# Redesigning a minibinder against a universal stress protein

The target, a universal stress protein from Streptosporangiales (possibly a single domain of it): MIIAGVDGSRAGLEACAWAAREAVLRGTPLTVMHALPRWCVDTADGRYADVAGWMRRGGLDLLAVAEDRAHRERPGLKVETVLAAGDPRTR

The starting binder, 89 residues long: MSYEDKLKRFLEKGDIAGLFEYDIDEAEEMLEAARDDEELADEVEEYLDAIRLGYRIYDFSAENGKEISEKDLLAFFQYLNDKIKELLQ

Co-folded model of the target and the binder:
Amino acid sequence: MIIAGVDGSRAGLEACAWAAREAVLRGTPLTVMHALPRWCVDTADGRYADVAGWMRRGGLDLLAVAEDRAHRERPGLKVETVLAAGDPRTR
Amino acid sequence: MSYEDKLKRFLEKGDIAGLFEYDIDEAEEMLEAARDDEELADEVEEYLDAIRLGYRIYDFSAENGKEISEKDLLAFFQYLNDKIKELLQ
């Protein structure tokens, strides 16, 4: 399994394309991951819930773009996306 | 001057990037000042990472024609202000 981390930069998207080529060469699926800061998960009160929601939606949008980038590079590749929280237990 | 007044001035200039850059500069100064306190440095670095991520989301949204509401920006910068006050204590 190959994992590519993405952060919204152009360099990160091109690294995702490179990872897609490597995944095909190795015969493995590709996992594209974006990690939200821990405070986005730990902000349970209503005062900051809208901020955490905004950050989560942004992360999902980044993952969708990165998945499309990987599929443009290797259309038949199995790609999974993961939006990781700062606390692994609460994904 | 209140934090909301400062934010309003940046918004009136249309300089959201400038406000992000200001907050990043503040956090980087805090990180340098905390270099001998590993626990504080870790907390400041996490705070700085949050600012940078917010900035990347803002840039990504602007590049892709997505609107970011003024309410969401105010909430984000208010959160940052609250957090930095906690770190200075």
């Amino acid at each position: 399994m190959i994992i590519a981390g993405v952060d919204g930069s152009r360099a990160g998207l091109e690294a995702c394309a490179w990872a897609a080529r490597e995944a095909v060469l190795r015969g493995t699926p590709l996992t594209v991951m974006h990690a939200l800061p821990r405070w986005c998960v730990d902000t349970a009160d209503g005062r900051y819930a809208d901020v955490a929601g905004w950050m989560r939606r942004g992360g999902l949008d980044l993952l969708a773009v990165a998945e499309d980038r990987a599929h443009r590079e290797r259309p038949g590749l199995k790609v999974e996306t993961v939006l990781a929280a700062g606390d692994p237990r609460t994904r | 001057m209140s934090y909301e007044d400062k934010l309003k001035r940046f918004l009136e200039k249309g300089d959201i990037a400038g406000l992000f850059e200001y907050d990043i500069d503040e956090a980087e100064e805090m990180l340098e000042a905390a270099r001998d306190d590993e626990e504080l440095a870790d907390e400041v670095e996490e705070y700085l990472d949050a600012i940078r991520l917010g900035y990347r989301i803002y840039d990504f949204s602007a590049e892709n024609g997505k609107e970011i509401s003024e309410k969401d920006l105010l909430a984000f910068f208010q959160y940052l202000n609250d957090k930095i006050k906690e770190l200075l204590q």

On the target, helices supply Trp39, Val51, Trp54, Met55, Gly58, Asp61 and Leu62 to the site. Beside them lie a strand bearing His34 to Leu36 and loops carrying Asp7, Pro37, Arg47, Tyr48 and Gly86. The binder meets this surface mainly with helices 3 and 4.

All the structures and binding effects here are inferred by computation, not observed. Each step is compared with the baseline, the best design up to that point.

## The faces of helices 3 and 4

Step 1. What happens with F60V/D82A, in the binder's helices 3 and 4?

Result: The modelled interface holds level, and the baseline stays. Binder Phe60 lies against target Asp61, Leu62 and Val65, whereas valine reaches only Leu62. Binder Asp82 hydrogen-bonds to target Tyr48, which alanine merely grazes. Neither the ring nor that bond seems essential here.

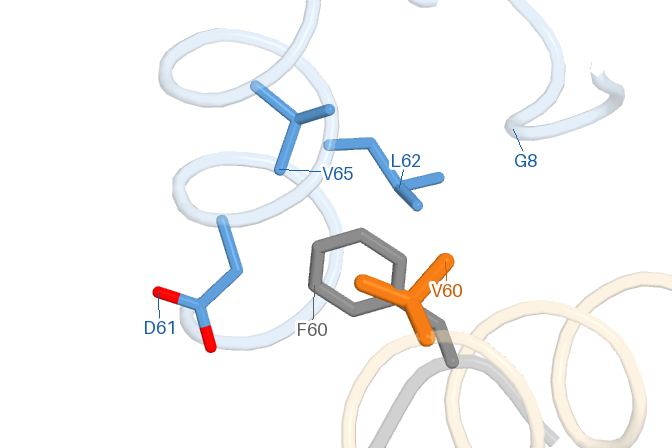
F60V beside target Asp61, Leu62 and Val65, with the old side chain gray, the new one orange and target residues blue. Each close-up shows one of several predicted models, with close polar atoms joined by dashes; the discussion ignores those that don't recur across predictions.

Step 2. How does I57M/K66N, in helix 3 and the following loop, fare?

Result: The modelled interaction is about as strong as before, so neither change is kept. Methionine at binder position 57 covers target Trp54, Met55 and Gly58 just as isoleucine does. Binder Asn66 gives up lysine's salt bridge to target Asp61, suggesting that this charge pair contributes little.

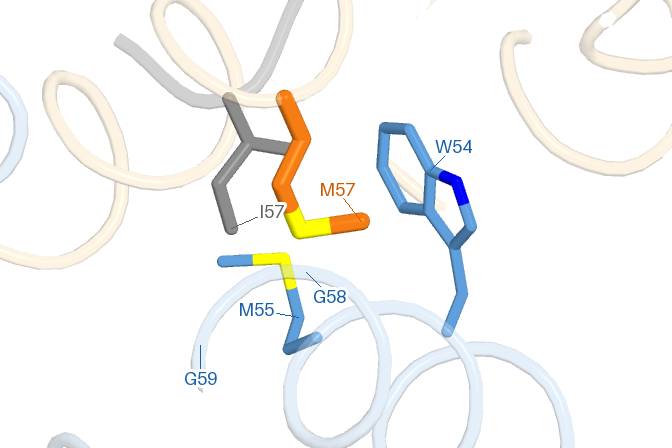
I57M with target Trp54, Met55, Gly58 and Gly59.

Step 3. What does extra bulk in both helices, A50I/Y79W, do?

Result: It ties with the baseline in silico and is set aside. Binder position 50 still rests on target Trp39, while Trp79 adds target Val51 to tyrosine's partners, Trp39 and Tyr48. Binder Glu86 gains a salt bridge to target Arg47, but binder Asp82 loses target Tyr48, and like charges approach each other, including binder Asp49 and target Asp87. Gains and losses may cancel.

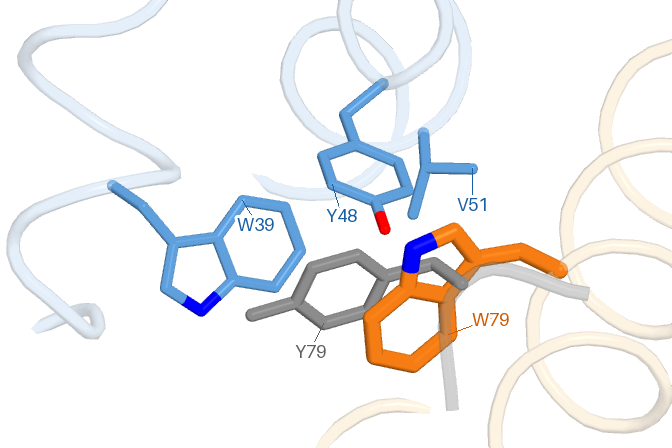
Y79W with target Trp39, Tyr48 and Val51.

Step 4. What about trimming a side chain in each helix with L53V/Y79F?

Result: The modelled interface is essentially unchanged, as is the baseline. Binder Val53 keeps leucine's contacts with target Pro37 and Met55, and binder Phe79 keeps tyrosine's with target Trp39 and Tyr48. The ring at 79 appears to matter more than its hydroxyl.

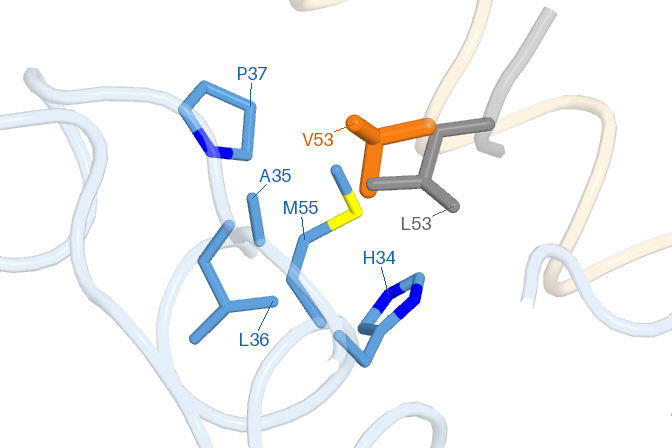
L53V near target Leu36, Pro37 and Met55.

Step 5. How does the complex respond to I57N/F76V, in helices 3 and 4?

Result: The modelled interaction gets weaker, and the pair is discarded. Binder Ile57 and Phe76 both press on target Trp54 and Met55; after the changes, the binder cannot be placed reliably. A polar amide and a shortened side chain probably cover this hydrophobic patch poorly, though their effects cannot be separated.

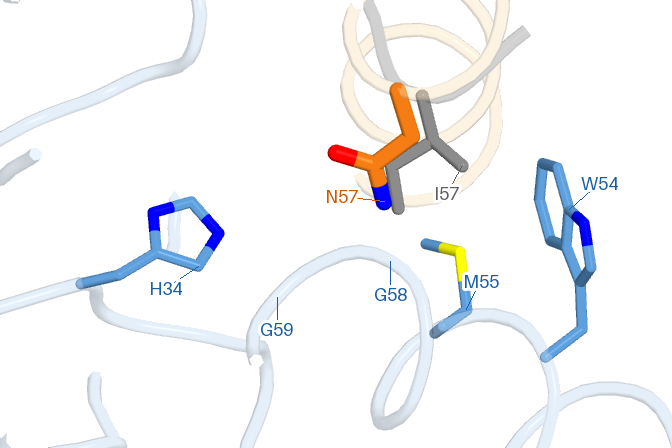
I57N near target Trp54, Met55 and Gly58.

## Along helix 3 and its surroundings

Step 6. What follows from D49F/F60N, both in helix 3?

Result: The modelled interface improves, and this design becomes the baseline. Binder Asp49 has no lasting partner, but phenylalanine settles against target Leu36, Pro37 and Pro88, a nonpolar surface suited to a ring. Binder Asn60 retains only target Leu62, much like valine in step 1. The new packing at 49 is the likelier cause, although it is not tested alone.

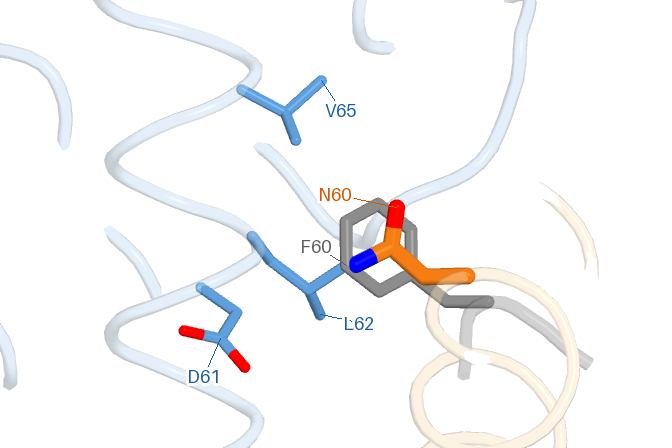
F60N with target Asp61, Leu62 and Val65.

Step 7. What comes of A50T/E63D in helix 3 together with A75P in helix 4?

Result: The trio outperforms the baseline in silico and is carried forward. In that baseline, binder Ala50 only brushes target Pro37 and Met55; threonine, with its methyl and hydroxyl, both packs against target Trp39 and hydrogen-bonds to it. Binder Glu46 also engages Trp39, while binder Asp72 loses target Trp54 and Arg57. Binder position 63 stays clear of the target and 75 still grazes its Val51, so a better grip on Trp39 is a plausible explanation.

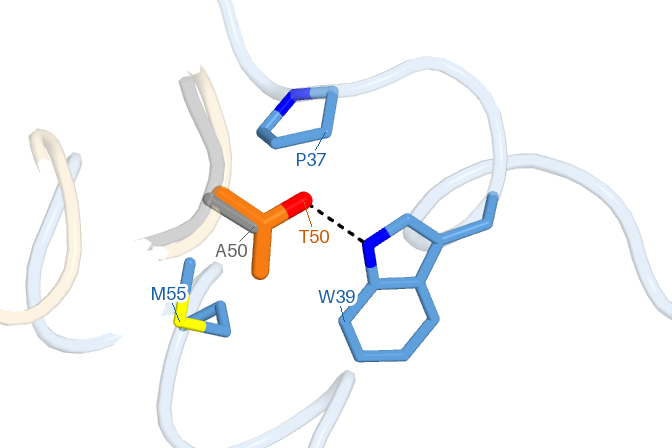
A50T with target Pro37, Trp39 and Met55.

Step 8. How does D63E/N64S, at the end of helix 3, compare?

Result: The modelled interaction neither strengthens nor weakens appreciably, and the baseline stands. Neither acid at binder position 63 holds the target, and Ser64 loses only asparagine's faint touch on target Val65. This suggests that E63D contributes little to step 7.

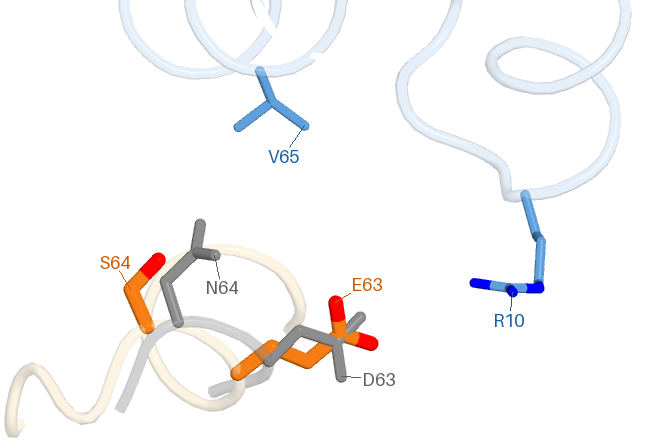
D63E and N64S near target Arg10 and Val65.

Step 9. What happens when R56Q/D82K alters a charge in each helix?

Result: The modelled interface deteriorates, so both changes are dropped. Binder Arg56 lies along target Asp7, Gly8 and Ser9, whereas glutamine just skims Asp7 and Leu62. Binder Lys82 still touches target Tyr48 but lacks aspartate's hydrogen bond. A positive charge near target Arg47 may be unwelcome, but either change could be responsible.

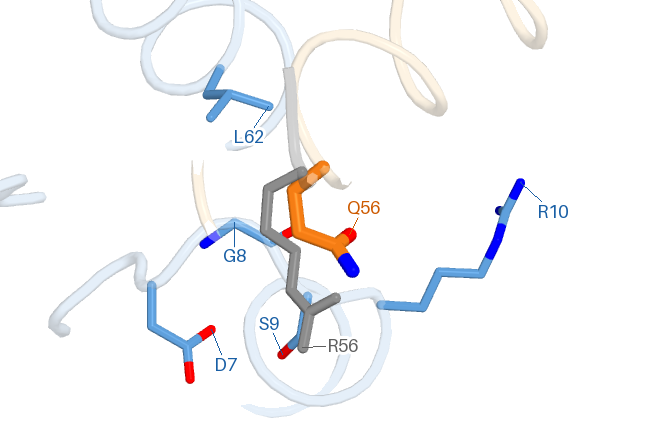
R56Q near target Asp7, Gly8, Ser9 and Leu62.

Step 10. What is the effect of D59R/S69A/K85P, spread over helix 3, the loop and helix 4?

Result: The design performs much like the baseline in silico and is not adopted. None of these binder positions steadily contacts the target, before or after. A new hydrogen bond from binder Arg56 to the backbone of target Asp7 brings no evident benefit.

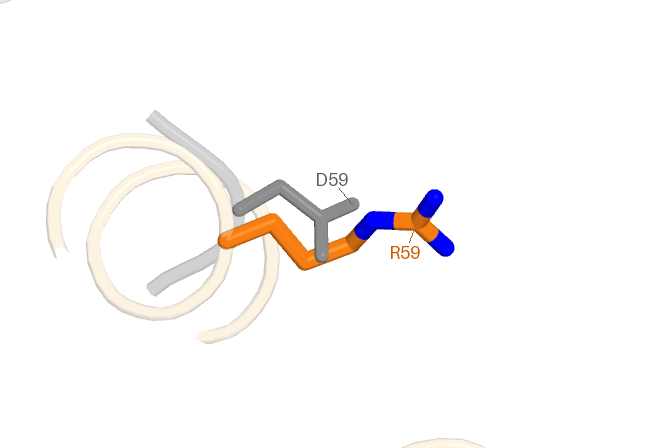
D59R, with no target residue close enough to be drawn.

Step 11. Where does F49M/G54Y, within helix 3, lead?

Result: The modelled interaction gets much weaker, and the baseline is retained. Binder Phe49 spans target Ala35, Leu36, Pro37, Gly86 and Pro88, while binder Gly54 sits just off target Trp54 and Met55. The variant yields no dependable arrangement of the complex. Methionine may replace the ring poorly, tyrosine may crowd the space that glycine leaves, or both.

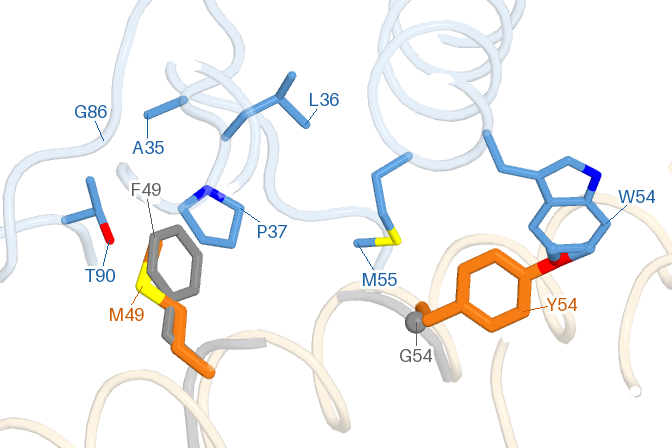
F49M and G54Y near target Leu36, Pro37, Trp54 and Met55.

Step 12. What does L53V/S61Y, also in helix 3, produce?

Result: The modelled interaction gets stronger, giving a new baseline. Binder Ser61 makes no stable contact, whereas the longer tyrosine lies against target Asp61 and hydrogen-bonds to it. Binder Val53 keeps target Pro37 and Met55 but releases Leu36, and binder Glu46 loses its bonds to the target backbone at Arg38 and Trp39. Tyr61 offers the visible gain, though valine may contribute too.

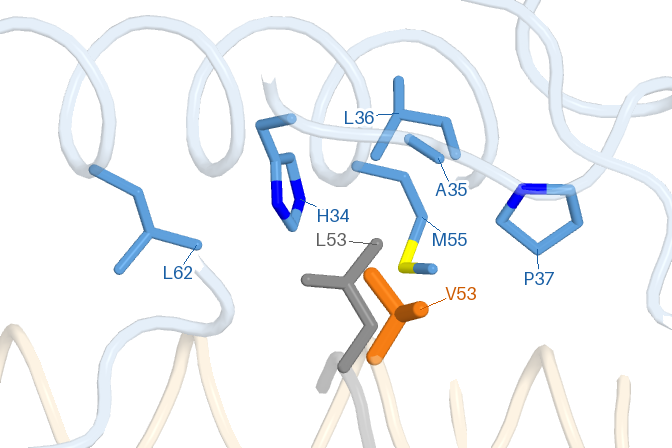
L53V beside target Leu36, Pro37 and Met55.

## Around the target's Tyr48 and Trp54

Step 13. How does helix 4 take D72A/D82P?

Result: This pair underperforms in silico and is left behind. In the current baseline, binder Asp72 leans on target Trp54, which alanine scarcely reaches. Binder Pro82 loses both the packing and the hydrogen bond with target Tyr48. Proline also lacks the backbone NH that supports a helix, so distortion may add to the losses.

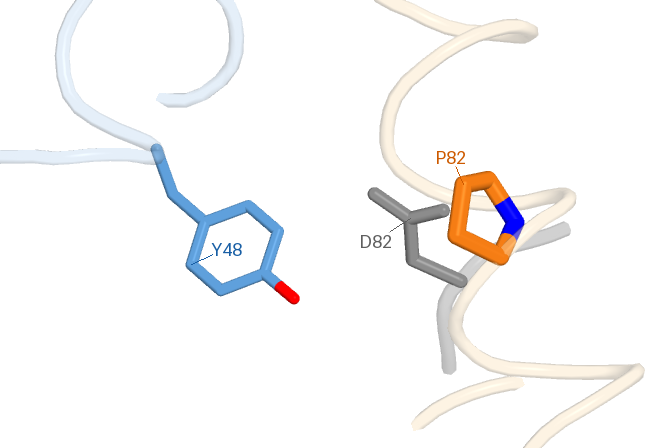
D82P near target Tyr48.

Step 14. What do G54W in helix 3 and D82L in helix 4 do together?

Result: The modelled interface deteriorates sharply, and neither is kept. Unlike glycine, the binder's new tryptophan packs firmly against target Trp54 and Met55, but binder Phe76 loses target Trp54 and binder Glu46 loses target Trp39. Binder Leu82 touches target Tyr48 without a hydrogen bond. Together with step 11, this suggests that a large ring at binder position 54 disturbs the fit.

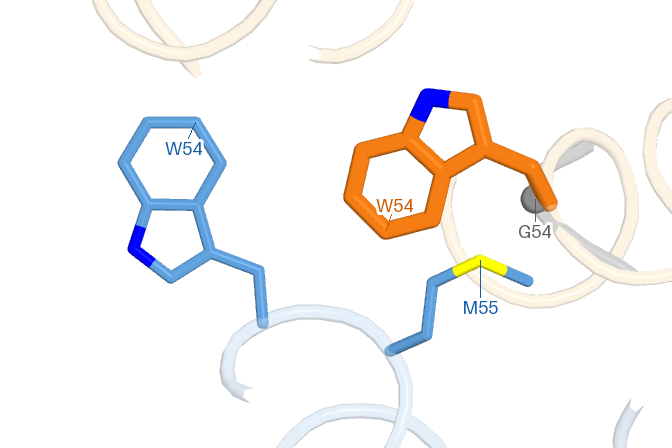
G54W with target Trp54 and Met55.

Step 15. How does I57V/D82H, in helices 3 and 4, turn out?

Result: The modelled interaction weakens, so the baseline remains. Binder Val57, a carbon shorter than isoleucine, keeps target Trp54 and Gly58 but loses Met55. Binder His82 rests on target Tyr48 without aspartate's hydrogen bond. Since alanine at 82 is tolerated in step 1, albeit in an earlier design, the lost Met55 contact is a reasonable suspect.

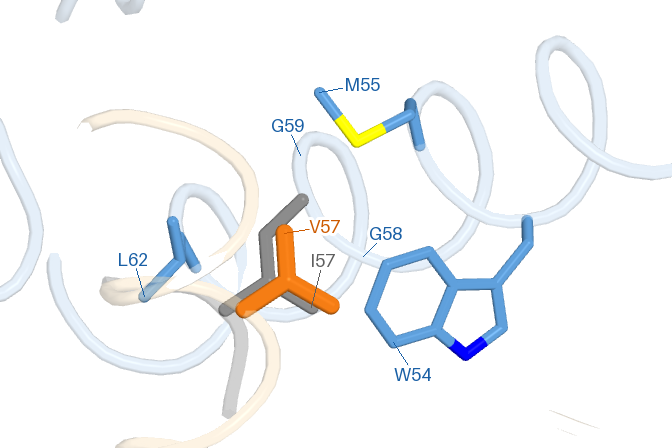
I57V with target Trp54, Met55 and Gly58.

Step 16. What about E21R/N64R/D82E, in helices 2, 3 and 4?

Result: The modelled interface stays on a par with the baseline, which is retained. Binder position 21 remains out of contact, and Arg64 turns a light touch on target Val65 into packing. Binder Glu82 exchanges the contacts with target Tyr48 for a salt bridge to target Arg47. Either acid seems to find a partner here.

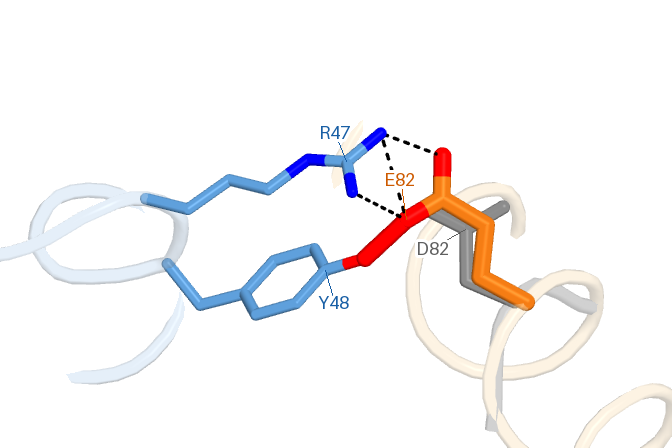
D82E with target Arg47 and Tyr48.

## Helix 3 and the adjoining loop

Step 17. What happens with two leucines in helix 3, E38L/V53L?

Result: The variant underperforms in silico and is not taken further. Binder position 38 is away from the target with either residue. Binder Leu53 regains target Leu36 and binder Glu46 recovers its backbone bonds, while binder Phe49 loses target Gly86. These contacts do not clearly explain the decline. Leucine and valine look interchangeable in step 4, so the cost may lie in a hydrophobic Leu38 or in the changed surroundings of position 53.

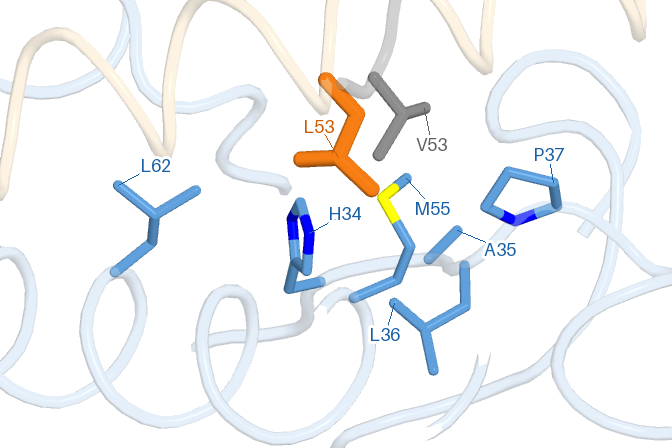
V53L near target Leu36, Pro37 and Met55.

Step 18. What is the outcome of V53Y/Y61R, again in helix 3?

Result: The modelled interaction becomes far weaker, and the baseline holds. Binder Tyr53 extends beyond valine's partners to target His34 and Leu36, hydrogen-bonding to His34 and the backbone of Met55 and Gly59. Binder Arg61 replaces tyrosine's packing and hydrogen bond with a salt bridge to target Asp61, and binder Phe49 loses target Ala35. The ring at 53 may be too bulky despite its added contacts, or the ring at 61 may be missed.

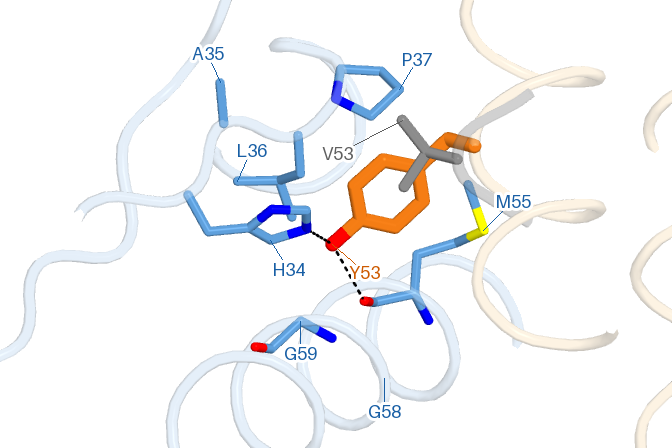
V53Y among target His34, Leu36, Pro37, Met55 and Gly59.

Step 19. What does R56G/I68V, in helix 3 and the loop, bring?

Result: The modelled interface improves, and both changes join the baseline. Binder Arg56 lies against target Asp7 and Ser9, while glycine only skirts Asp7 and Gly8. Binder Val68 lightly touches target Trp54, where isoleucine has no steady contact. Binder Phe49 gains target Asp87 and binder Tyr61 gains target Gly58, though binder Glu46 leaves target Trp39. Removing the side chain at 56 may let the helix settle, but neither this design nor the glutamine variant of step 9 isolates that position.

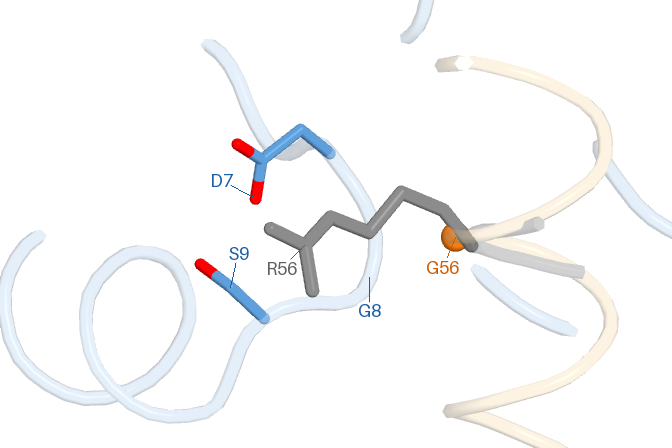
R56G near target Asp7, Gly8 and Ser9.

## The resulting complex

The best design overall comes from step 19 and carries D49F/A50T/L53V/R56G/F60N/S61Y/E63D/I68V/A75P. It far outperforms the starting binder in silico, and its interface is predicted with confidence.

Its sequence: MSYEDKLKRFLEKGDIAGLFEYDIDEAEEMLEAARDDEELADEVEEYLFTIRVGYGIYDNYADNGKEVSEKDLLPFFQYLNDKIKELLQ

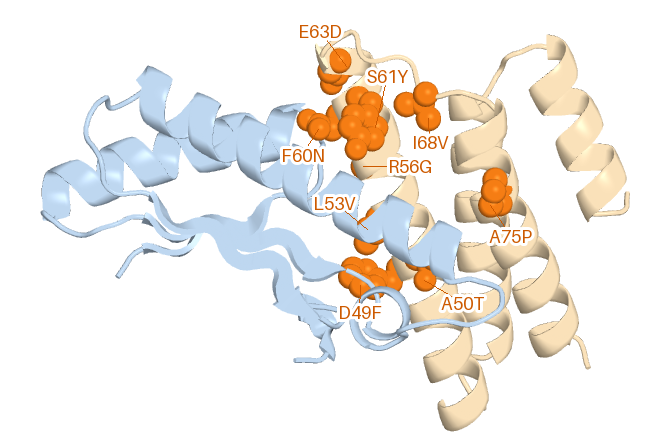
The whole final complex, with the target pale blue, the binder pale orange and side chains that differ from the start as orange spheres.

## What this target wants from a binder

The predictions favor hydrophobic cover for target Trp54 and Met55, supplied by binder Ile57 and Phe76, with Leu73 also on Trp54. Methionine can serve at 57. They favor an aromatic ring at binder position 49 across target Ala35 to Pro37 and Gly86 to Pro88, and a compact aliphatic residue such as valine at 53 against target Pro37 and Met55.

Around this core, the preferred side chains combine packing with hydrogen bonding: binder Thr50 with target Trp39, binder Tyr61 with target Asp61, and binder Tyr79 with target Trp39 and Tyr48, although other aromatics are tolerated at 79. An acid at binder position 82 suits target Arg47 and Tyr48 without appearing indispensable. Binder position 60 needs no ring, and the best design has glycine at both 54 and 56.

The predictions argue against large rings at binder positions 53 and 54, shorter or polar residues at 57, a smaller side chain at 76, and lysine or proline at 82. Each was tried alongside another change, so these cautions are inferences. Added contacts alone are a poor guide, since the predictions appear to favor those that leave the neighbouring hydrophobic packing intact.